# Fitting a nanobody to a Vitreoscilla TPM domain

A tryptophan sits in a loop of the TPM domain-containing protein from Vitreoscilla, with an aspartate next door and a helix just before it. That patch was the site for a 117-residue nanobody, which a script altered one mutant at a time, always building on the best design so far, the incumbent. Every structure and outcome here was computed, and none was measured in a lab.

Target sequence: MHTTNRFQRLWRHATASHKKWQQQFPKSLLTRIETLIAASEPKHLGQIRVVIENNMPLSDVWANVSPRERAWQCFGELGVWDTEYNTGVLLYIGWSDRALEIVADRGIARQVDEQVWQKICQQLSQAFVAQQFETGTETALQQLTDVLQAHIPRDGSHIADNELSDEVVVR

Starting nanobody: DVQLVESGGGVVQPGGSLRLSCVASGYTSRIIAMGWYRQAPGKEREKVAHIASSGTTRYADSAKGRFTISRDESKNTVYLQMNSLRPEDTAAYYCRAFVMEDLDDYWGQGTLVTVSS

Co-folded model of the target and the binder:
Amino acid sequence: MHTTNRFQRLWRHATASHKKWQQQFPKSLLTRIETLIAASEPKHLGQIRVVIENNMPLSDVWANVSPRERAWQCFGELGVWDTEYNTGVLLYIGWSDRALEIVADRGIARQVDEQVWQKICQQLSQAFVAQQFETGTETALQQLTDVLQAHIPRDGSHIADNELSDEVVVR
Amino acid sequence: DVQLVESGGGVVQPGGSLRLSCVASGYTSRIIAMGWYRQAPGKEREKVAHIASSGTTRYADSAKGRFTISRDESKNTVYLQMNSLRPEDTAAYYCRAFVMEDLDDYWGQGTLVTVSS
């Protein structure tokens, strides 16, 4: 049952299994994601953050905060908006809502249509249904890298430092 | 159009305190985060602190322990309480805001803080 009312969603978030979610996103996968982000950075001006969240705060669930709004909250909290060229991008994985969101700052949003992000999220969702969490996530990060490289490649006159942590945020 | 208006700057002796205010208006979408930056004469602009709509705060190392960022949600006002001020804190202080799904980068006009005996 997908979330159809506030109480059903609240129950899902309140009872989310920490053990099962950790089995799907083990430390080795988190480390691999961080490595892929670091390898992506030299190819473009973008700054990638990944948030993987078992459940959002119950007060936010009660307030009917959507997965996309939660992604924007994380974007703000982690300072993804605060880069020199406004080229931060966040991949949000909301486990309890079965939600995948990509939210991008202004320097990317001017050039990349929202449907591009939606296609990446759809492909990742299909991989998750097929229990391919590692390969699906790696593919999504490569696709994200390809988009950033195509639209905001490095300026030959400036090498941007890593402005954001590559660390995956696990909640 | 979104406008950010800073106030509270001034001249203060070393060890003193100032409280900066930034009032946001004209936004049509949610403000995701607001922050304070500063630029001293002859130096590049640097981050001081930011506060997200959730209330989460982050500080630059130079500000930790001395500065506190806070928000009054009812007035969309962000404050920077600056304590134990030092001469190296002398700078123009700027407010910055990120508005959800807005392509513009919003900055205030700046307020001057001078720390001298």

Numbering runs sequentially along each chain and follows no antibody scheme. In the starting model, the binder's Ala33, His50, Arg96 and Phe98 gathered around that tryptophan, the target's Trp81, while its Tyr37, Lys47 and Arg96 held the target's Asp82. The binder's CDR2 loop met the target's Glu77, and CDR3 reached Trp72 and Arg106. Both chains have an Asp105, so watch whose is meant.

## 1. S54T/R58N/E101D/D105S

The forecast for S54T/R58N/E101D/D105S was weaker binding, so the starting design stayed. In CDR2, Thr54 kept the hydrogen bond to the target's Glu77 and added contact with Gln73, but Asn58 lost arginine's bonds to the backbone of Glu77 and Leu78. In CDR3, Asp101 gave up a faint contact, and Ser105 reduced a salt bridge with the target's Arg106 to a hydrogen bond. The losses may have outweighed the gain, though no one substitution could be blamed.

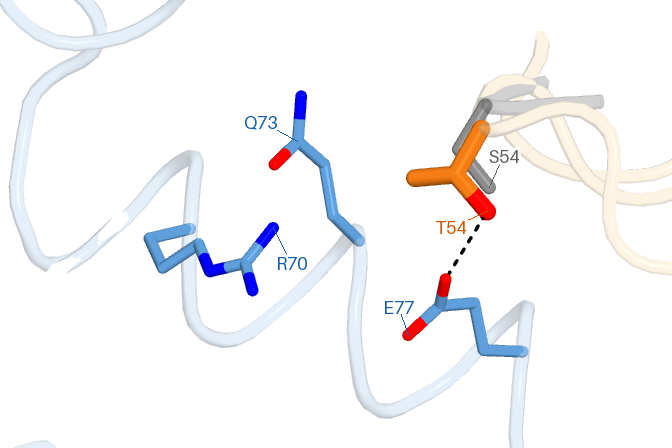
S54T beside the target's Arg70, Gln73 and Glu77, with the old side chain in gray, the new one in orange and target residues in blue. In every panel, a dashed line is a polar contact in that particular model; the discussion ignores those that don't recur across predictions.

## 2. T56V/F98Y

Binding with T56V/F98Y was predicted to improve greatly, and this mutant became the incumbent. In CDR2, Val56 settled against the target's Glu77, which threonine had only grazed. In CDR3, Tyr98 left the target's Trp72 but stayed against Phe75, Trp81 and Arg106, and hydrogen-bonded to the target's Asp105. Tyrosine plausibly suits a pocket with aromatic walls and an acid within reach of its hydroxyl. The binder's Asp104 also gained a salt bridge to Arg106. The two substitutions arrived together, so they shared the credit.

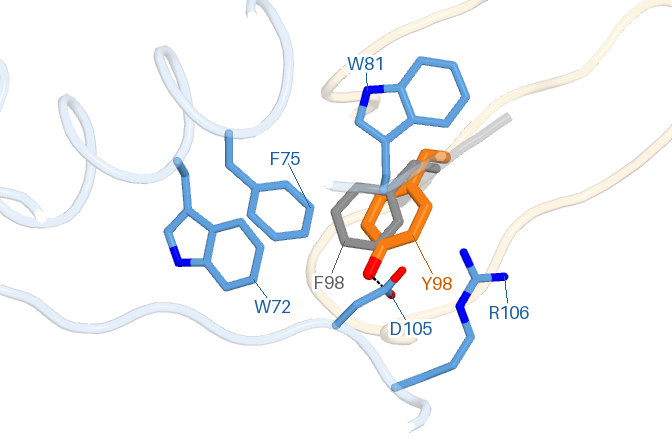
F98Y among the target's Trp72, Phe75, Trp81, Asp105 and Arg106.

## 3. S54T

Given S54T alone, predicted binding rose, and the substitution was carried forward. Like serine, Thr54 touched and hydrogen-bonded to the target's Glu77, but it also leaned on Gln73. Its extra methyl group probably covered more of the helix without sacrificing the hydroxyl. A useful substitution had evidently been hidden in the first mutant.

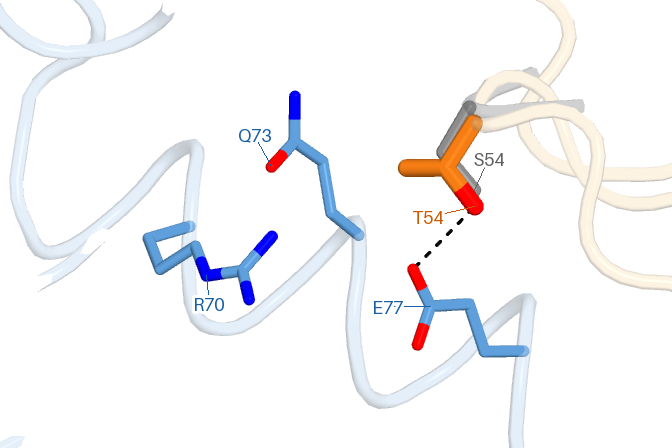
S54T with the target's Arg70, Gln73 and Glu77.

## 4. R30S/R58N

When the binder took on R30S/R58N, its modelled engagement was impaired, and the incumbent stood. Arg30 in CDR1 had formed a salt bridge with the target's Glu69, and Arg58 had bonded to the backbone of Leu78. Neither shorter replacement held on to the target. The binder's His50 also lost its bonds to the Gly76 and Glu77 backbone, and Lys47 lost its bridge to Asp82, so the cost may have come partly from those neighbours.

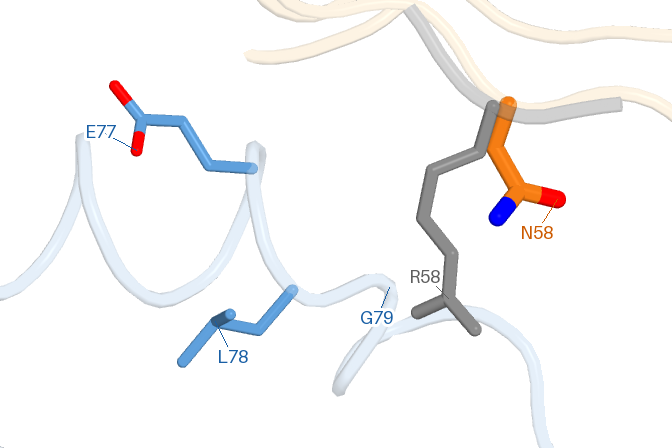
R58N near the target's Glu77, Leu78 and Gly79.

## 5. Y98R/D104Y

With Y98R/D104Y, the binder was expected to bind less tightly, and both substitutions were dropped. Arg98 formed a salt bridge with the target's Asp105, but it traded Phe75 for Trp72 and brought positive charge close to Arg106. Meanwhile Tyr104 merely brushed Arg106, where aspartate had paired with it. Adding a positive charge and removing a negative one beside a target arginine was probably a poor exchange.

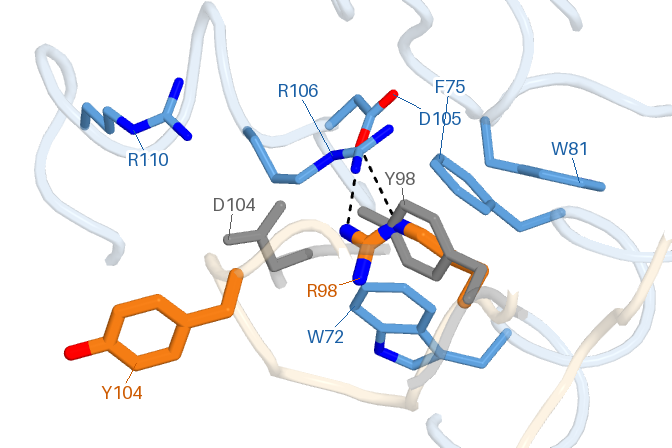
Y98R and D104Y with the target's Trp72, Phe75, Trp81, Asp105, Arg106 and Arg110.

## 6. D104E

Under D104E, the computed interaction was essentially unaffected, and the incumbent remained. The longer acid moved its salt bridge from the target's Arg106 to Arg110, apparently an even trade. Elsewhere, the binder's Arg30 let go of Glu69.

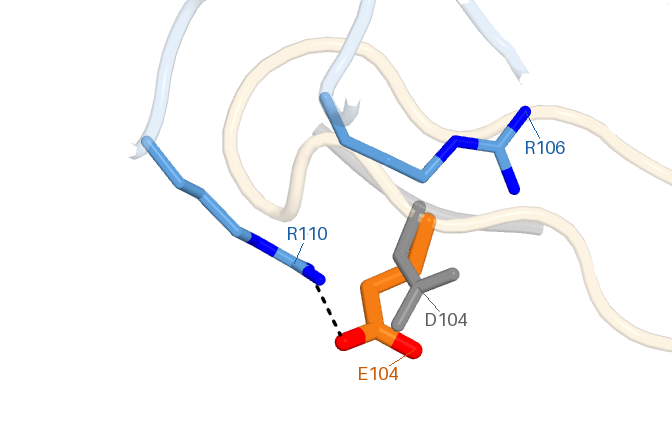
D104E alongside the target's Arg106 and Arg110.

## 7. D104S

The prediction for D104S was about the same binding, so it was not kept. Serine gave up the salt bridge and only skimmed the target's Arg106, while the binder's Leu103 moved against that arginine and Ile32 against Gly76. The bridge from position 104 seemed dispensable, or at least easy to compensate for.

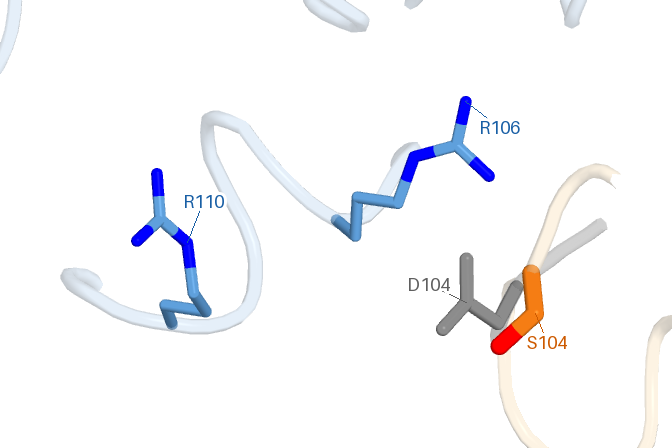
D104S with the target's Arg106 and Arg110.

## 8. S53I

Predicted binding with S53I held roughly steady, leaving the incumbent in place. Ser53 in CDR2 had no lasting contact, and isoleucine only just reached the target's Gln73. Salt bridges came and went elsewhere, but this position seemed too peripheral for extra hydrophobic bulk to pay.

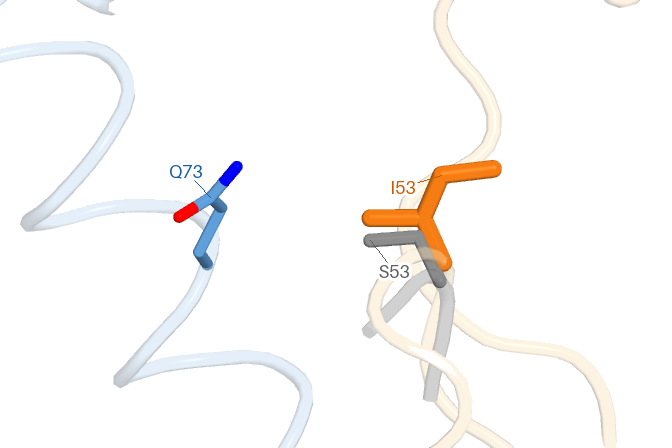
S53I near the target's Gln73.

## 9. I32L/S53G

Given I32L/S53G, modelled binding stayed about level, and neither substitution was retained. In CDR1, Leu32 nestled against the target's Trp72, Phe75 and Gly76, whereas isoleucine had lightly touched Trp72 and Gly76. Gly53, like serine, stayed clear of the target. The contacts did not explain why the snugger fit earned nothing.

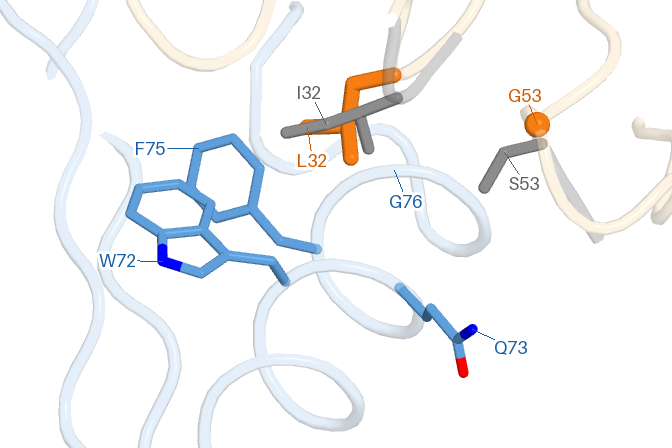
I32L and S53G with the target's Trp72, Gln73, Phe75 and Gly76.

## 10. D105L

Once the binder took on D105L, its predicted engagement was severely impaired, and the mutant was discarded. Leucine could lie against the target's Arg106 but could not replace the salt bridge. The binder's Tyr98 also lost contact with Arg106, and its Arg96 with Trp81. This lone substitution suggested that the binder's Asp105 helped organize the centre of the interface, perhaps by offsetting the like charges of its own Arg96 and the target's Arg106.

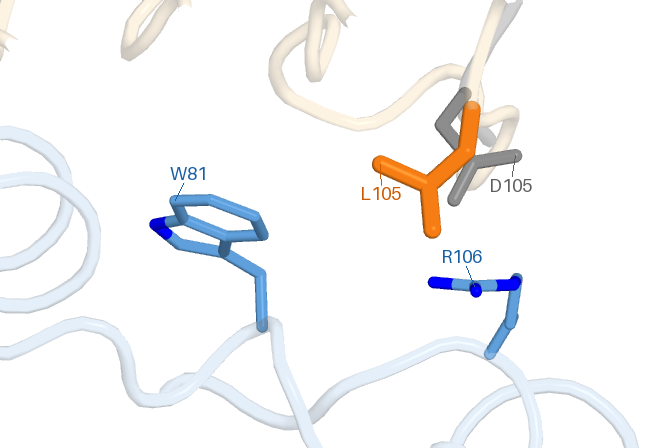
The binder's D105L beside the target's Trp81 and Arg106.

## 11. T54K/Y98N/D104W/D105S

With T54K/Y98N/D104W/D105S, the binder was expected to bind far less tightly, and the incumbent survived. No reliable bound arrangement emerged, so new contacts could not be read. The mutant had removed the threonine at the target's Glu77, the ring against Trp81 and the acids facing Arg106, and any of these losses might have contributed.

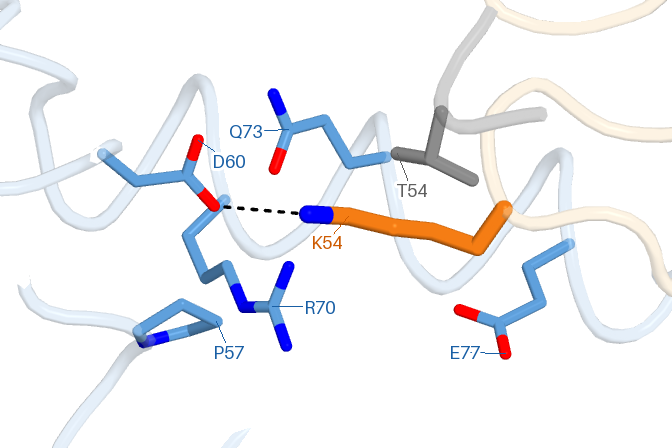
T54K in a tentative model, with the target's Arg70, Gln73 and Glu77 among the residues drawn.

## 12. I32W/D105Q

Under I32W/D105Q, the modelled interaction was strongly disfavoured, and the pair was rejected. Trp32 spread across the target's Glu69, Trp72 and Gln73, while Gln105 exchanged the Arg106 salt bridge for a hydrogen bond to Asn86. The bulky tryptophan could not be cleared of blame, but the result fitted a pattern: every mutant lacking the binder's Asp105 had fared worse.

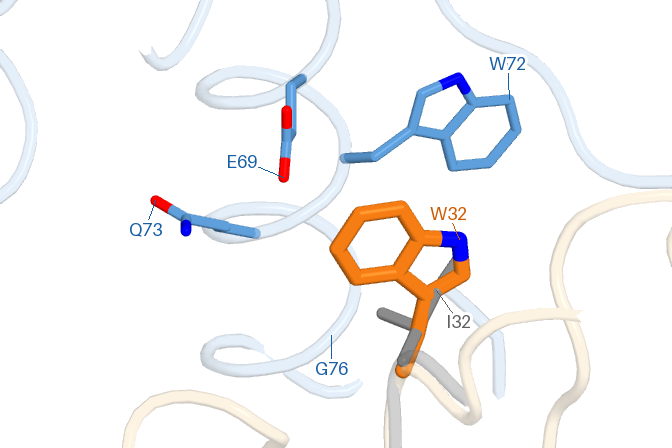
I32W with the target's Glu69, Trp72, Gln73 and Gly76.

## 13. R58E/L103I

The forecast for R58E/L103I was weakened binding, so the incumbent stayed. Glu58 lost the bond to the target's Leu78 backbone and placed an acid near Glu77, where repulsion was plausible. In CDR3, Ile103 made a backbone hydrogen bond to Arg110 in place of leucine's scattered light contacts, while the binder's Asp104 lost its bridge to Arg106. Either substitution could have been responsible.

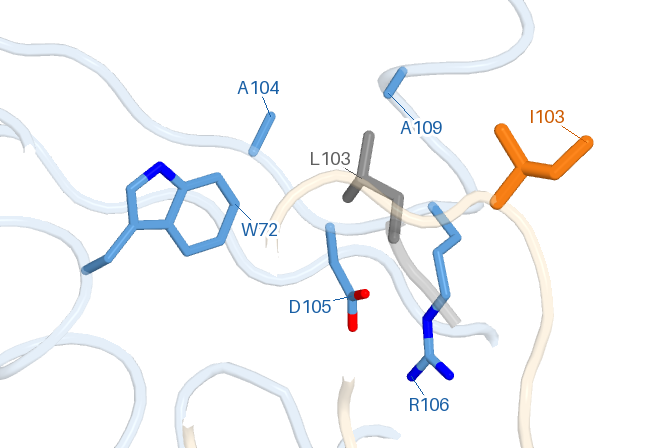
L103I with the target's Trp72, Ala104, Asp105, Arg106 and Ala109.

## 14. A52N/R96I/Y98F/L103Y

Binding with A52N/R96I/Y98F/L103Y was predicted to worsen sharply, and nothing was kept. The complex was too uncertain to assign contacts. In the incumbent, Ala52 had rested on the target's Glu77, Arg96 had engaged Trp81 and Asp82, Tyr98 had bonded to the target's Asp105, and Leu103 had lain loosely near Trp72. Phenylalanine at 98 had been tolerated in the starting design, so suspicion fell more on the others, particularly the loss of Arg96.

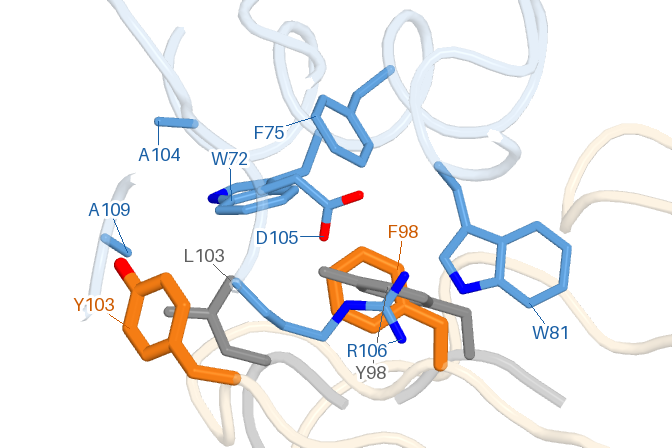
Y98F and L103Y in a tentative model, with the target's Trp72, Phe75, Trp81, Asp105 and Arg106 among the residues drawn.

## 15. R30G/R58A/M100K/D104E

Given R30G/R58A/M100K/D104E, predicted binding rose, making this the new incumbent. Gly30 and Ala58 surrendered the contacts with the target's Glu69 and Leu78, so neither binder arginine was indispensable. Lys100 lay against Trp72 as methionine had, probably through its long hydrocarbon stem. Glu104 now bridged both Arg106 and Arg110, and the binder's Ile32 and Ala33 closed on Gly76. Since D104E alone had been neutral, the gain seemed to need one or more of its companions.

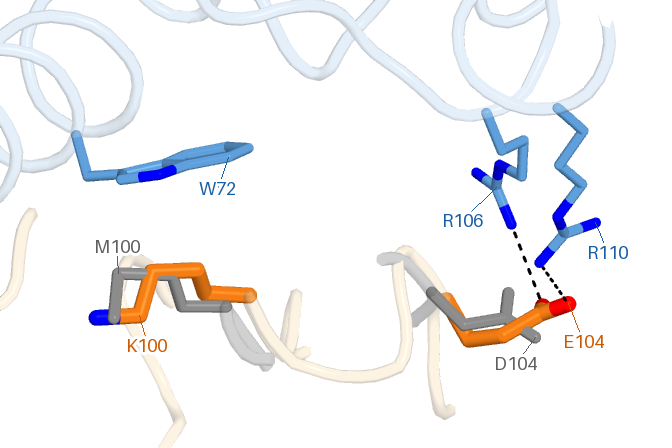
D104E and M100K with the target's Trp72, Arg106 and Arg110.

## What this target wants

The best design overall was mutant 15, carrying R30G/S54T/T56V/R58A/F98Y/M100K/D104E. Its interface was modelled with confidence, and it was predicted to bind far better than the start.

Final nanobody: DVQLVESGGGVVQPGGSLRLSCVASGYTSGIIAMGWYRQAPGKEREKVAHIASTGVTAYADSAKGRFTISRDESKNTVYLQMNSLRPEDTAAYYCRAYVKEDLEDYWGQGTLVTVSS

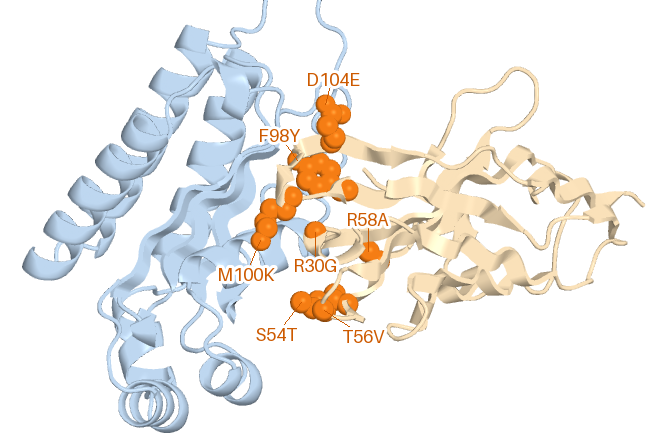
The final complex, with the target in pale blue, the binder in pale orange and side chains that differ from the start as orange spheres.

The predictions favoured an aromatic centre with an acid close by: binder Tyr98 against the target's Phe75 and Trp81, its hydroxyl reaching the target's Asp105, and the binder's own Asp105 paired with Arg106. The binder's Ala33, Tyr37, Lys47, His50 and Arg96 held Trp81 and Asp82 in the best design, though none was tested alone.

Along the target's helix, the models preferred compact, branched side chains at Gln73 and Glu77, namely Thr54 and, less certainly, Val56. Hydrocarbon from binder positions 32, 100 and 103 covered Trp72. Glutamate at 104 could reach Arg106 and Arg110, but that position was forgiving, as was 53.

Above all, the predictions argued against removing the acid at binder position 105. Mutants that lost the ring at 98, replaced Arg96, or put asparagine or glutamate at 58 also fared worse, although always alongside other substitutions.